# Swap by swap: a minibinder against an Activator of Hsp90 ATPase homologue

The target is the Activator of Hsp90 ATPase homologue 1/2-like C-terminal domain-containing protein from Bacteroidota.

Target sequence: MPNIHHFILIGSSKEKVFDALSSQSGLSAWWTPHTKTSSELGSIARFSFGPEYFKDMKITKLRPFEEVQWQCIAGAQEWIGTTITFQLISGNKEVLRKMHPEIEGQIEQLVYDSGTLLMFHHEGWSSYSPMFAECNYTWGQFLRSLKLLCETGKGKPWPHQHRI

Starting binder: MKFEFRSGGFFKEIFYSYSGGKYHLLFRAYHGDNVTEKDFIFTDEEIEKYREWYAEYDDLSDEEFYRALFFLFFFFR

The two are predicted to dock like this:
Amino acid sequence: MPNIHHFILIGSSKEKVFDALSSQSGLSAWWTPHTKTSSELGSIARFSFGPEYFKDMKITKLRPFEEVQWQCIAGAQEWIGTTITFQLISGNKEVLRKMHPEIEGQIEQLVYDSGTLLMFHHEGWSSYSPMFAECNYTWGQFLRSLKLLCETGKGKPWPHQHRI
Amino acid sequence: MKFEFRSGGFFKEIFYSYSGGKYHLLFRAYHGDNVTEKDFIFTDEEIEKYREWYAEYDDLSDEEFYRALFFLFFFFR
């Protein structure tokens, strides 16, 4: 089955990245300002993009500073049943280079000695549809928005993600 | 009027006009040799509903507004 995945290195602590992925204020600042969540395992978060345009995501994993996972239960038809996973690994440049040599270009750009690698997956797509291709690209934009939020305090959430 | 842009490496066009008290929007996306089109007709009230939704964001240009509508109607359904 098709899988969207991105690896993005964020010059911030895993605690800060985890808060951005789990709290209402964090999610609102990098993904969509119209986020409603209690931030609890098993609860349903609603992410809205316009009148009547939303995604309801059940929080299926919430492992402090390590992992956030959602399953889409309502919204866009092609998203329903898909799973989104955020996994975090932090370390200094030497550790990150040893574990993940494929991200050397991002490691070289890191301002400080350490950072947090975010491993992103959006799994369970039925096909390589136009929506899959568009989401593959826009997830890259939104993950850079998350990076910007964690590194500077201000993201580029919907509908401004193209400005990143 | 016409806007052109790329998203996901795919070329897109938005044609819009206003006649007979209605907004006529044609959204076109190119995926290789495949061309997909969707067209919509909106009243002033319907367009204003979307304008009001986005009024709380930082200054949104007309092009950015119609891009957002493109994604809502074409891909976020």

Every structure and outcome here is a computed prediction, and none has been measured.

## Y57R and F75Y

Q: The parent sequence, meaning the best design so far, is initially the starting binder. How does it respond to Y57R in a loop and F75Y in helix 2?

A: The mutant scores about level, so neither swap is kept. Arg57 still lies against target Pro33 and His34, but lacks the tyrosine's hydrogen bond to His34 and its contact with Pro159. Tyr75 stays on target Glu134 and also reaches Pro130.

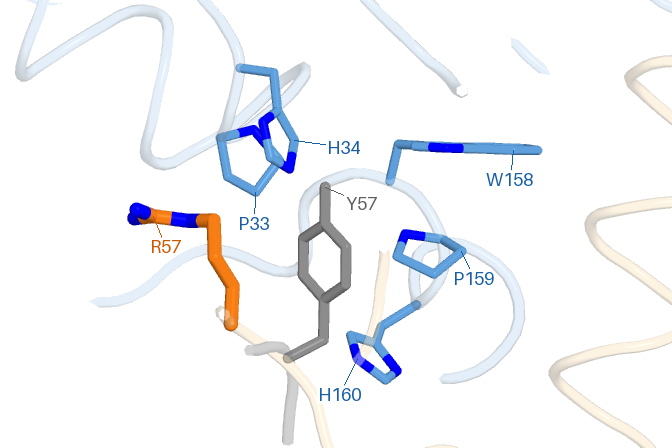
Y57R near target Pro33, His34 and Pro159, with the old side chain gray, the new one orange and target residues blue. In every panel, a dashed line is a polar contact in that particular model; the text counts only contacts that most of the models share.

## F76G and R77I

Q: What happens when the binder's tail takes F76G and R77I?

A: This mutant scores above the parent sequence and replaces it. Gly76 gives up the ring that rested on target Phe49 and Trp158. Position 77 leaves target Tyr53, and the isoleucine settles against Met131 while its backbone hydrogen-bonds to Lys55. A flexible glycine may let the tail reach this nonpolar spot, though neither swap is tested alone.

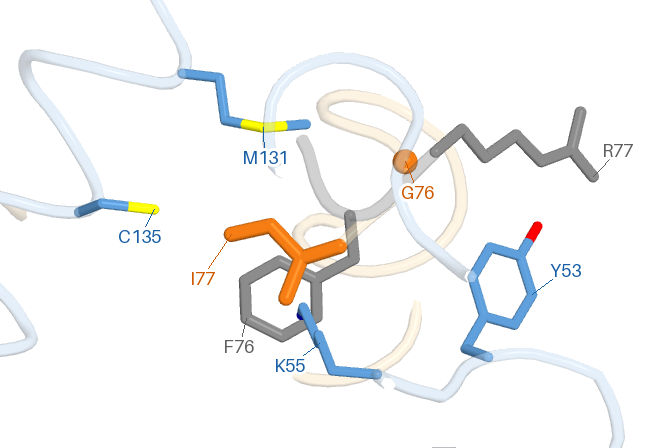
R77I and F76G near target Tyr53, Lys55, Met131 and Cys135, with the old binder overlaid on the new pose.

## S7N and G9Y

Q: How do S7N in strand 1 and G9Y in the following loop fare?

A: They score far below the parent sequence and are dropped. Asn7 hydrogen-bonds to target Glu134 as serine did, and Tyr9 only grazes Pro130. Binder Ile77 shifts from target Met131 to Trp158. These contacts explain little, though the loop may need glycine's flexibility.

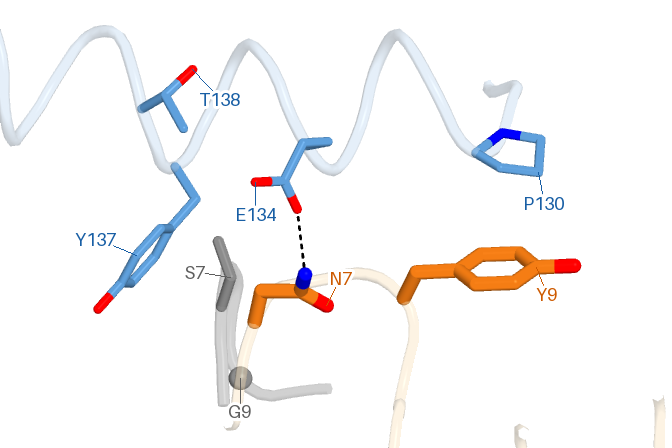
S7N and G9Y beside target Pro130, Glu134, Tyr137 and Thr138.

## K12R and R67Q

Q: K12R retains a positive charge in strand 2, while R67Q removes one from helix 2. What follows?

A: The score hardly moves, and the parent sequence stays. Arg12 preserves the salt bridge to target Glu134, suggesting that either positive side chain serves. Position 67 remains only marginally in touch with target His162.

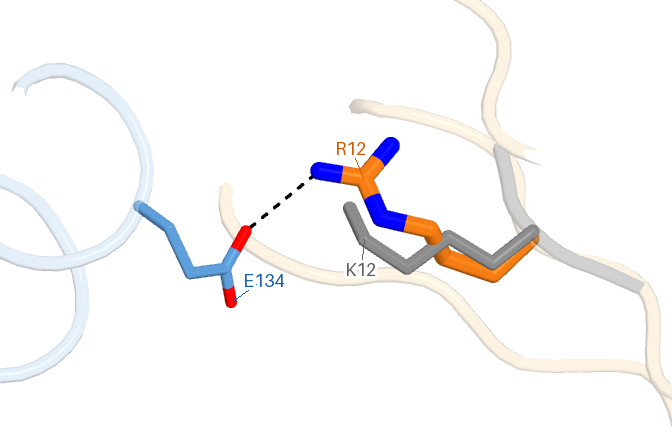
K12R beside target Glu134.

## K49L and F73L

Q: What do two leucines do, K49L in helix 1 and F73L in helix 2?

A: The mutant roughly ties with the parent sequence and is set aside. Leu49 keeps contact with target Pro51 but cannot form lysine's salt bridge to Glu52. Leu73 largely withdraws from target Tyr53. Neither lost interaction appears essential.

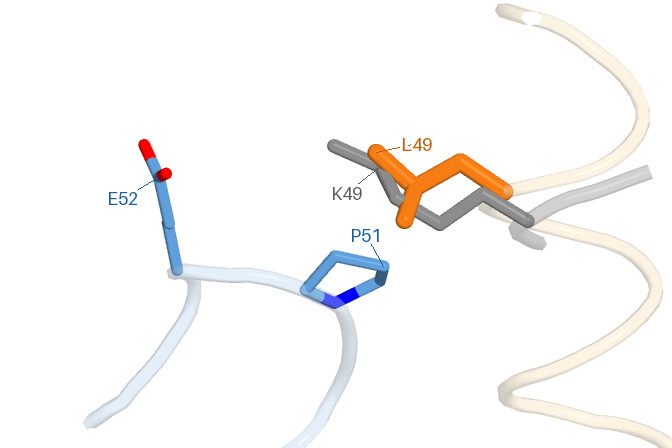
K49L next to target Pro51 and Glu52.

## K49F and A68Q

Q: Where does K49F land when paired with A68Q in helix 2?

A: Far below the parent sequence, which stands. Phe49 touches target Pro51 without the bridge to Glu52. Where the small Ala68 sat against target Trp158, glutamine hydrogen-bonds to that residue and the Pro159 backbone. Meanwhile binder Tyr54 loses its hydrogen bonds to Trp158 and the target's Phe49 backbone, so the longer side chain may disrupt a better arrangement.

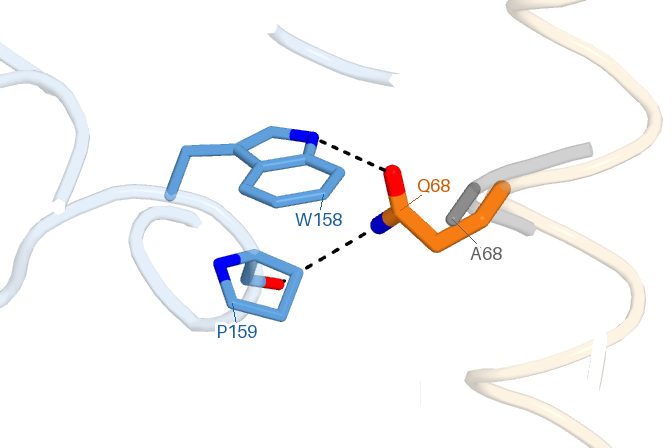
A68Q with target Trp158 and Pro159.

## L60S and A68M

Q: L60S shrinks a loop residue and A68M enlarges a helical one. How does the pair score?

A: It falls far below the parent sequence and is discarded. Ser60 loses leucine's contact with target His160, while Met68 spreads across Trp158 and Pro159. Binder Asp59 loses its backbone hydrogen bond to target Arg163, and binder Glu64 no longer nestles against His162. Either swap could be unsettling this region.

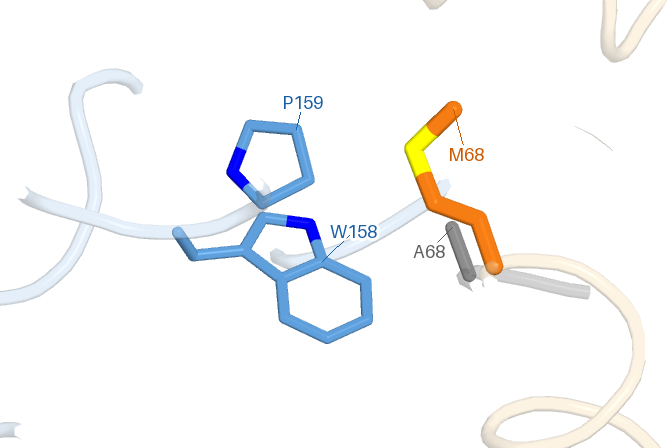
A68M beside target Trp158 and Pro159.

## G8P and W53R

Q: What comes of G8P in a loop together with W53R in helix 1?

A: The mutant scores far below the parent sequence and is not kept. It cannot be placed reliably on the target, so its contacts are unknown. Binder Trp53 had covered target His34 and the stretch from Ser48 to Pro51, a surface that may suit a ring better than a charge. Proline could also strain the loop, where Gly8 only skimmed the target.

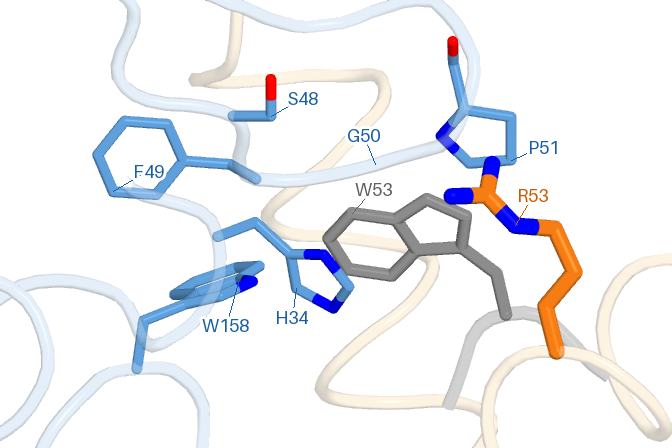
W53R overlaid on the earlier design's pose, near target His34, Ser48 to Pro51 and Trp158.

## Y50F and E64G

Q: Y50F removes a hydroxyl from helix 1, and E64G removes a side chain from helix 2. What is the effect?

A: The score drops far below that of the parent sequence, which is retained. Phe50 keeps target Pro51 and adds Tyr53. Gly64, however, forfeits glutamate's hydrogen bond to target His162 and salt bridge to Arg163, and binder Tyr54 comes away from Trp158 and Pro159. The missing glutamate is the likelier cause, and glycine may also weaken the helix.

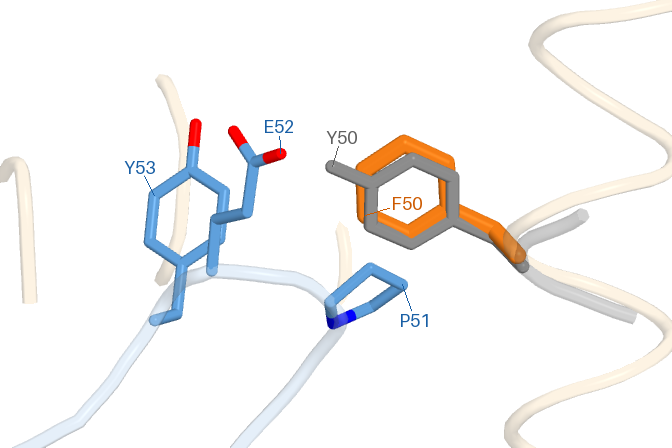
Y50F near target Pro51, Glu52 and Tyr53.

## Y50W and I77L

Q: How does a larger ring, Y50W, do alongside I77L at the binder's end?

A: About the same as the parent sequence, so nothing carries forward. Trp50 extends from target Pro51 onto Gly50 and Tyr53 without evident benefit. Leu77 reproduces isoleucine's contact with target Met131 and its backbone hydrogen bond to Lys55.

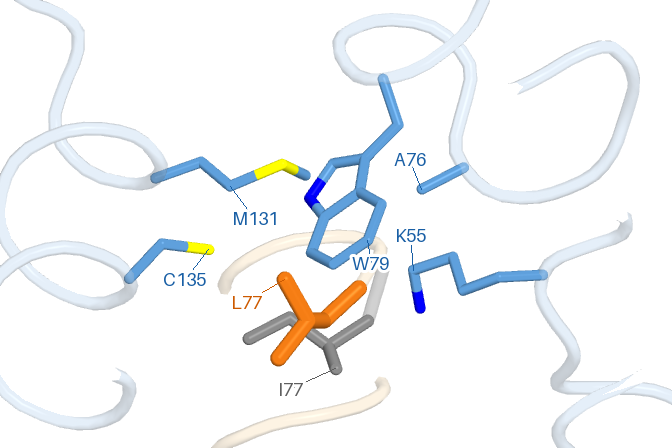
I77L among target Lys55, Ala76, Trp79, Met131 and Cys135.

## K49H and A68N

Q: What if the helices receive the polar swaps K49H and A68N?

A: This pair scores below the parent sequence and is left behind. His49 stays on target Pro51 and trades the Glu52 salt bridge for a hydrogen bond. Asn68 still meets target Trp158, but an amide may suit that ring less well than alanine's methyl group does.

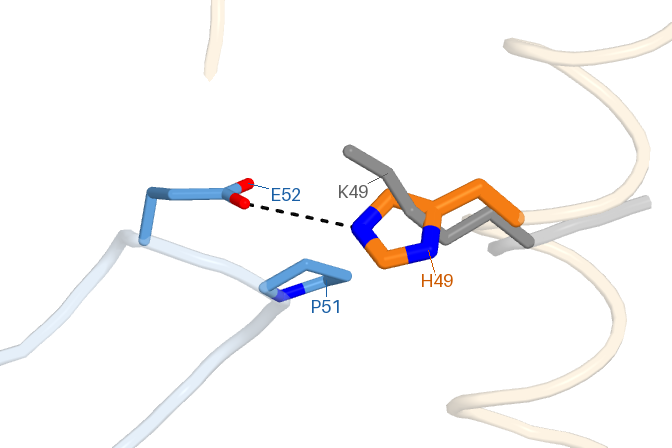
K49H with target Pro51 and Glu52.

## Y50F and L72I

Q: Y50F returns, now with L72I in helix 2. How do they compare with the parent sequence?

A: They score on a par with it and are not adopted. Phe50 again adds target Tyr53. Ile72 holds Tyr53 but loses Phe49 and Trp158, and the binder's tail releases target Lys55 and Met131. The contacts do not explain why this costs so little, but the result points toward E64G as the problem in the earlier Y50F mutant.

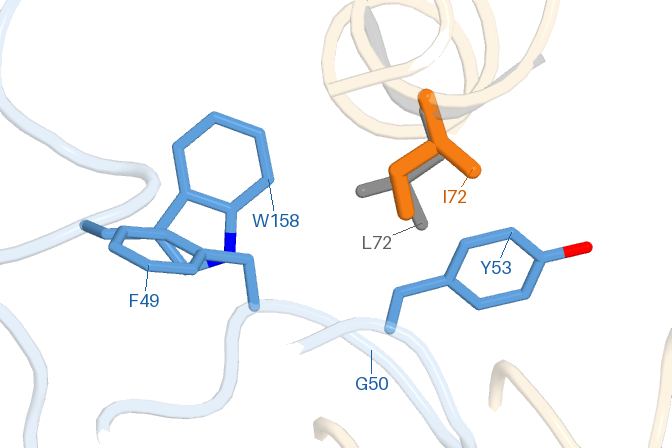
L72I facing target Phe49, Gly50, Tyr53 and Trp158.

## W53F and F75Y

Q: W53F and F75Y each exchange one aromatic residue for another, one in each helix. What results?

A: Scoring above the parent sequence, this mutant takes its place. Phe53 covers the same target patch as tryptophan, His34 and Ser48 to Pro51. Tyr75 stays against target Pro130 and Glu134 and adds a hydrogen bond to the glutamate. That bond, absent when F75Y accompanied Y57R, may help, but so may the smaller ring at binder position 53.

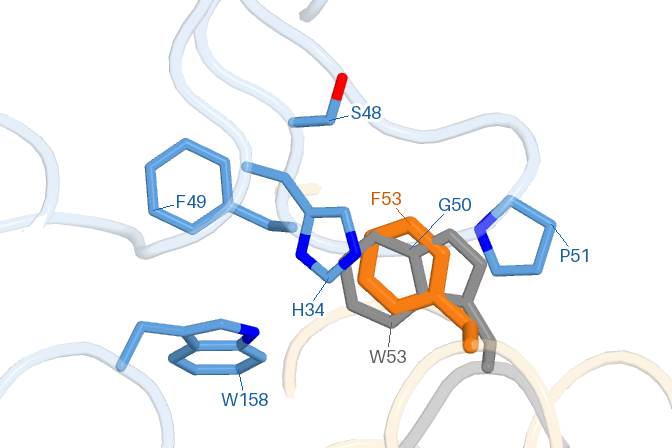
W53F beside target His34, Ser48 to Pro51 and Trp158.

## E56D and D59G

Q: What do E56D and D59G do in the loop between the helices?

A: They leave the score essentially unchanged, and the parent sequence holds. The shorter Asp56 loses the hydrogen bond to target His34. Gly59 gives up a salt bridge to target Arg163 but keeps the backbone hydrogen bond, which needs no side chain.

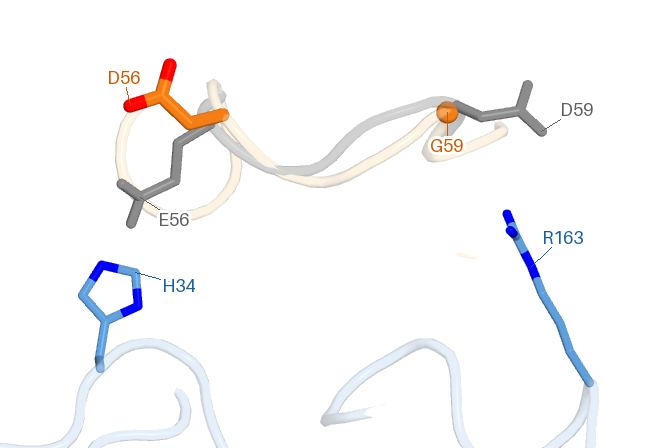
D59G and E56D with target His34 and Arg163.

## F53N and L60N

Q: How does the binder take two asparagines, F53N in helix 1 and L60N in the loop?

A: It scores far below the parent sequence, and both swaps are rejected. The prediction offers no trustworthy placement. Leu60 had only brushed target Pro159 and His160, whereas Phe53 covered His34 and Ser48 to Pro51, so losing the ring's broad surface is the more plausible cause.

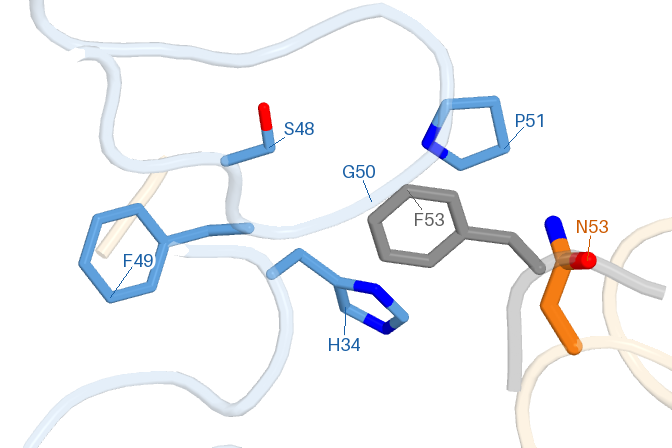
F53N near target His34 and Ser48 to Pro51.

## A68F and Y75R

Q: Helix 2 gains a ring through A68F and loses one through Y75R. What is the balance?

A: The mutant ends up far below the parent sequence and goes no further. Phe68 reaches target Pro159 as well as Trp158. Arg75 leaves target Pro130 and Glu134 for Met131, forming no salt bridge despite its charge. Binder Ser7 and Tyr57 also lose their hydrogen bonds to target Glu134 and His34, respectively, suggesting a wider shift.

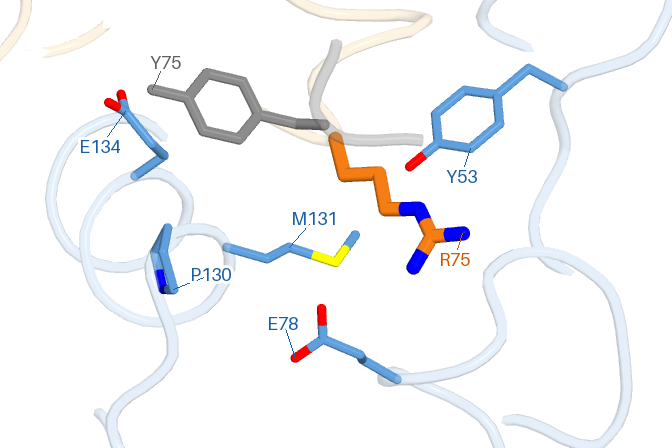
Y75R near target Pro130, Met131 and Glu134.

## K49W and D58G

Q: What about K49W in helix 1 combined with D58G in the loop?

A: The score is close to even, so the parent sequence remains. Trp49 lies along target Pro51 and Glu52, replacing the salt bridge with surface contact. Asp58 had scarcely reached target His160, so glycine appears to sacrifice little.

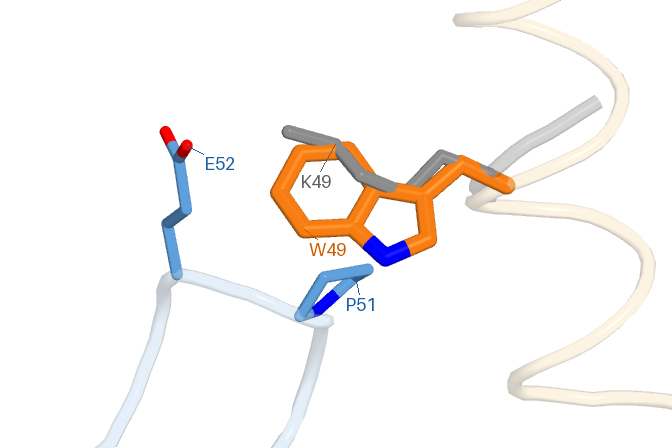
K49W alongside target Pro51 and Glu52.

## F53E and A68V

Q: F53E puts an acid in helix 1, and A68V puts a branched side chain in helix 2. How do they score?

A: Far below the parent sequence, so neither is kept. No dependable bound arrangement emerges. Glutamate is probably a poor substitute for the ring over target His34 and Ser48 to Pro51, and valine may crowd target Trp158, but their effects cannot be separated.

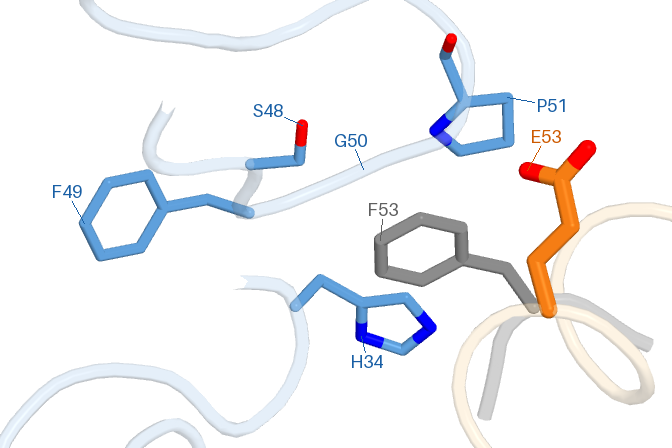
F53E overlaid on the earlier design's pose, near target His34 and Ser48 to Pro51.

## The resulting design

The best design carries W53F, F75Y, F76G and R77I. It scores far above the starting binder, and its interface is predicted with confidence.

Final sequence: MKFEFRSGGFFKEIFYSYSGGKYHLLFRAYHGDNVTEKDFIFTDEEIEKYREFYAEYDDLSDEEFYRALFFLFFYGI

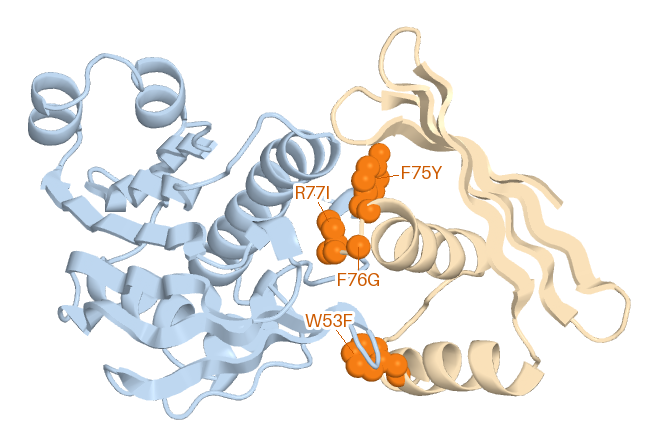
The final complex, with the target pale blue, the binder pale orange and side chains that differ from the start as orange spheres.

## What this target wants

The predictions favor an aromatic ring at binder position 53, lying over target His34 and Ser48 to Pro51. Around target Trp158, they favor a small Ala68 together with the hydrogen-bonding Tyr54, while binder Phe71 and Leu72 supply nonpolar contact.

Charged partners flank this center. Binder Glu64 meets target His162 and Arg163, and target Glu134 receives binder Ser7, Tyr75 and a positive residue at 12. The favored tail has glycine at 76, then isoleucine or leucine against target Met131. Binder positions 49, 50, 56, 58, 59 and 73 appear more forgiving.

The predictions disfavor charged or small polar residues at binder position 53, larger residues at 68 and glycine at 64. Mutants that replace Gly8 or Gly9 also fare badly. Because every swap comes paired with another, these lessons are inferences, firmest at 53 and 68, where different mutants agree.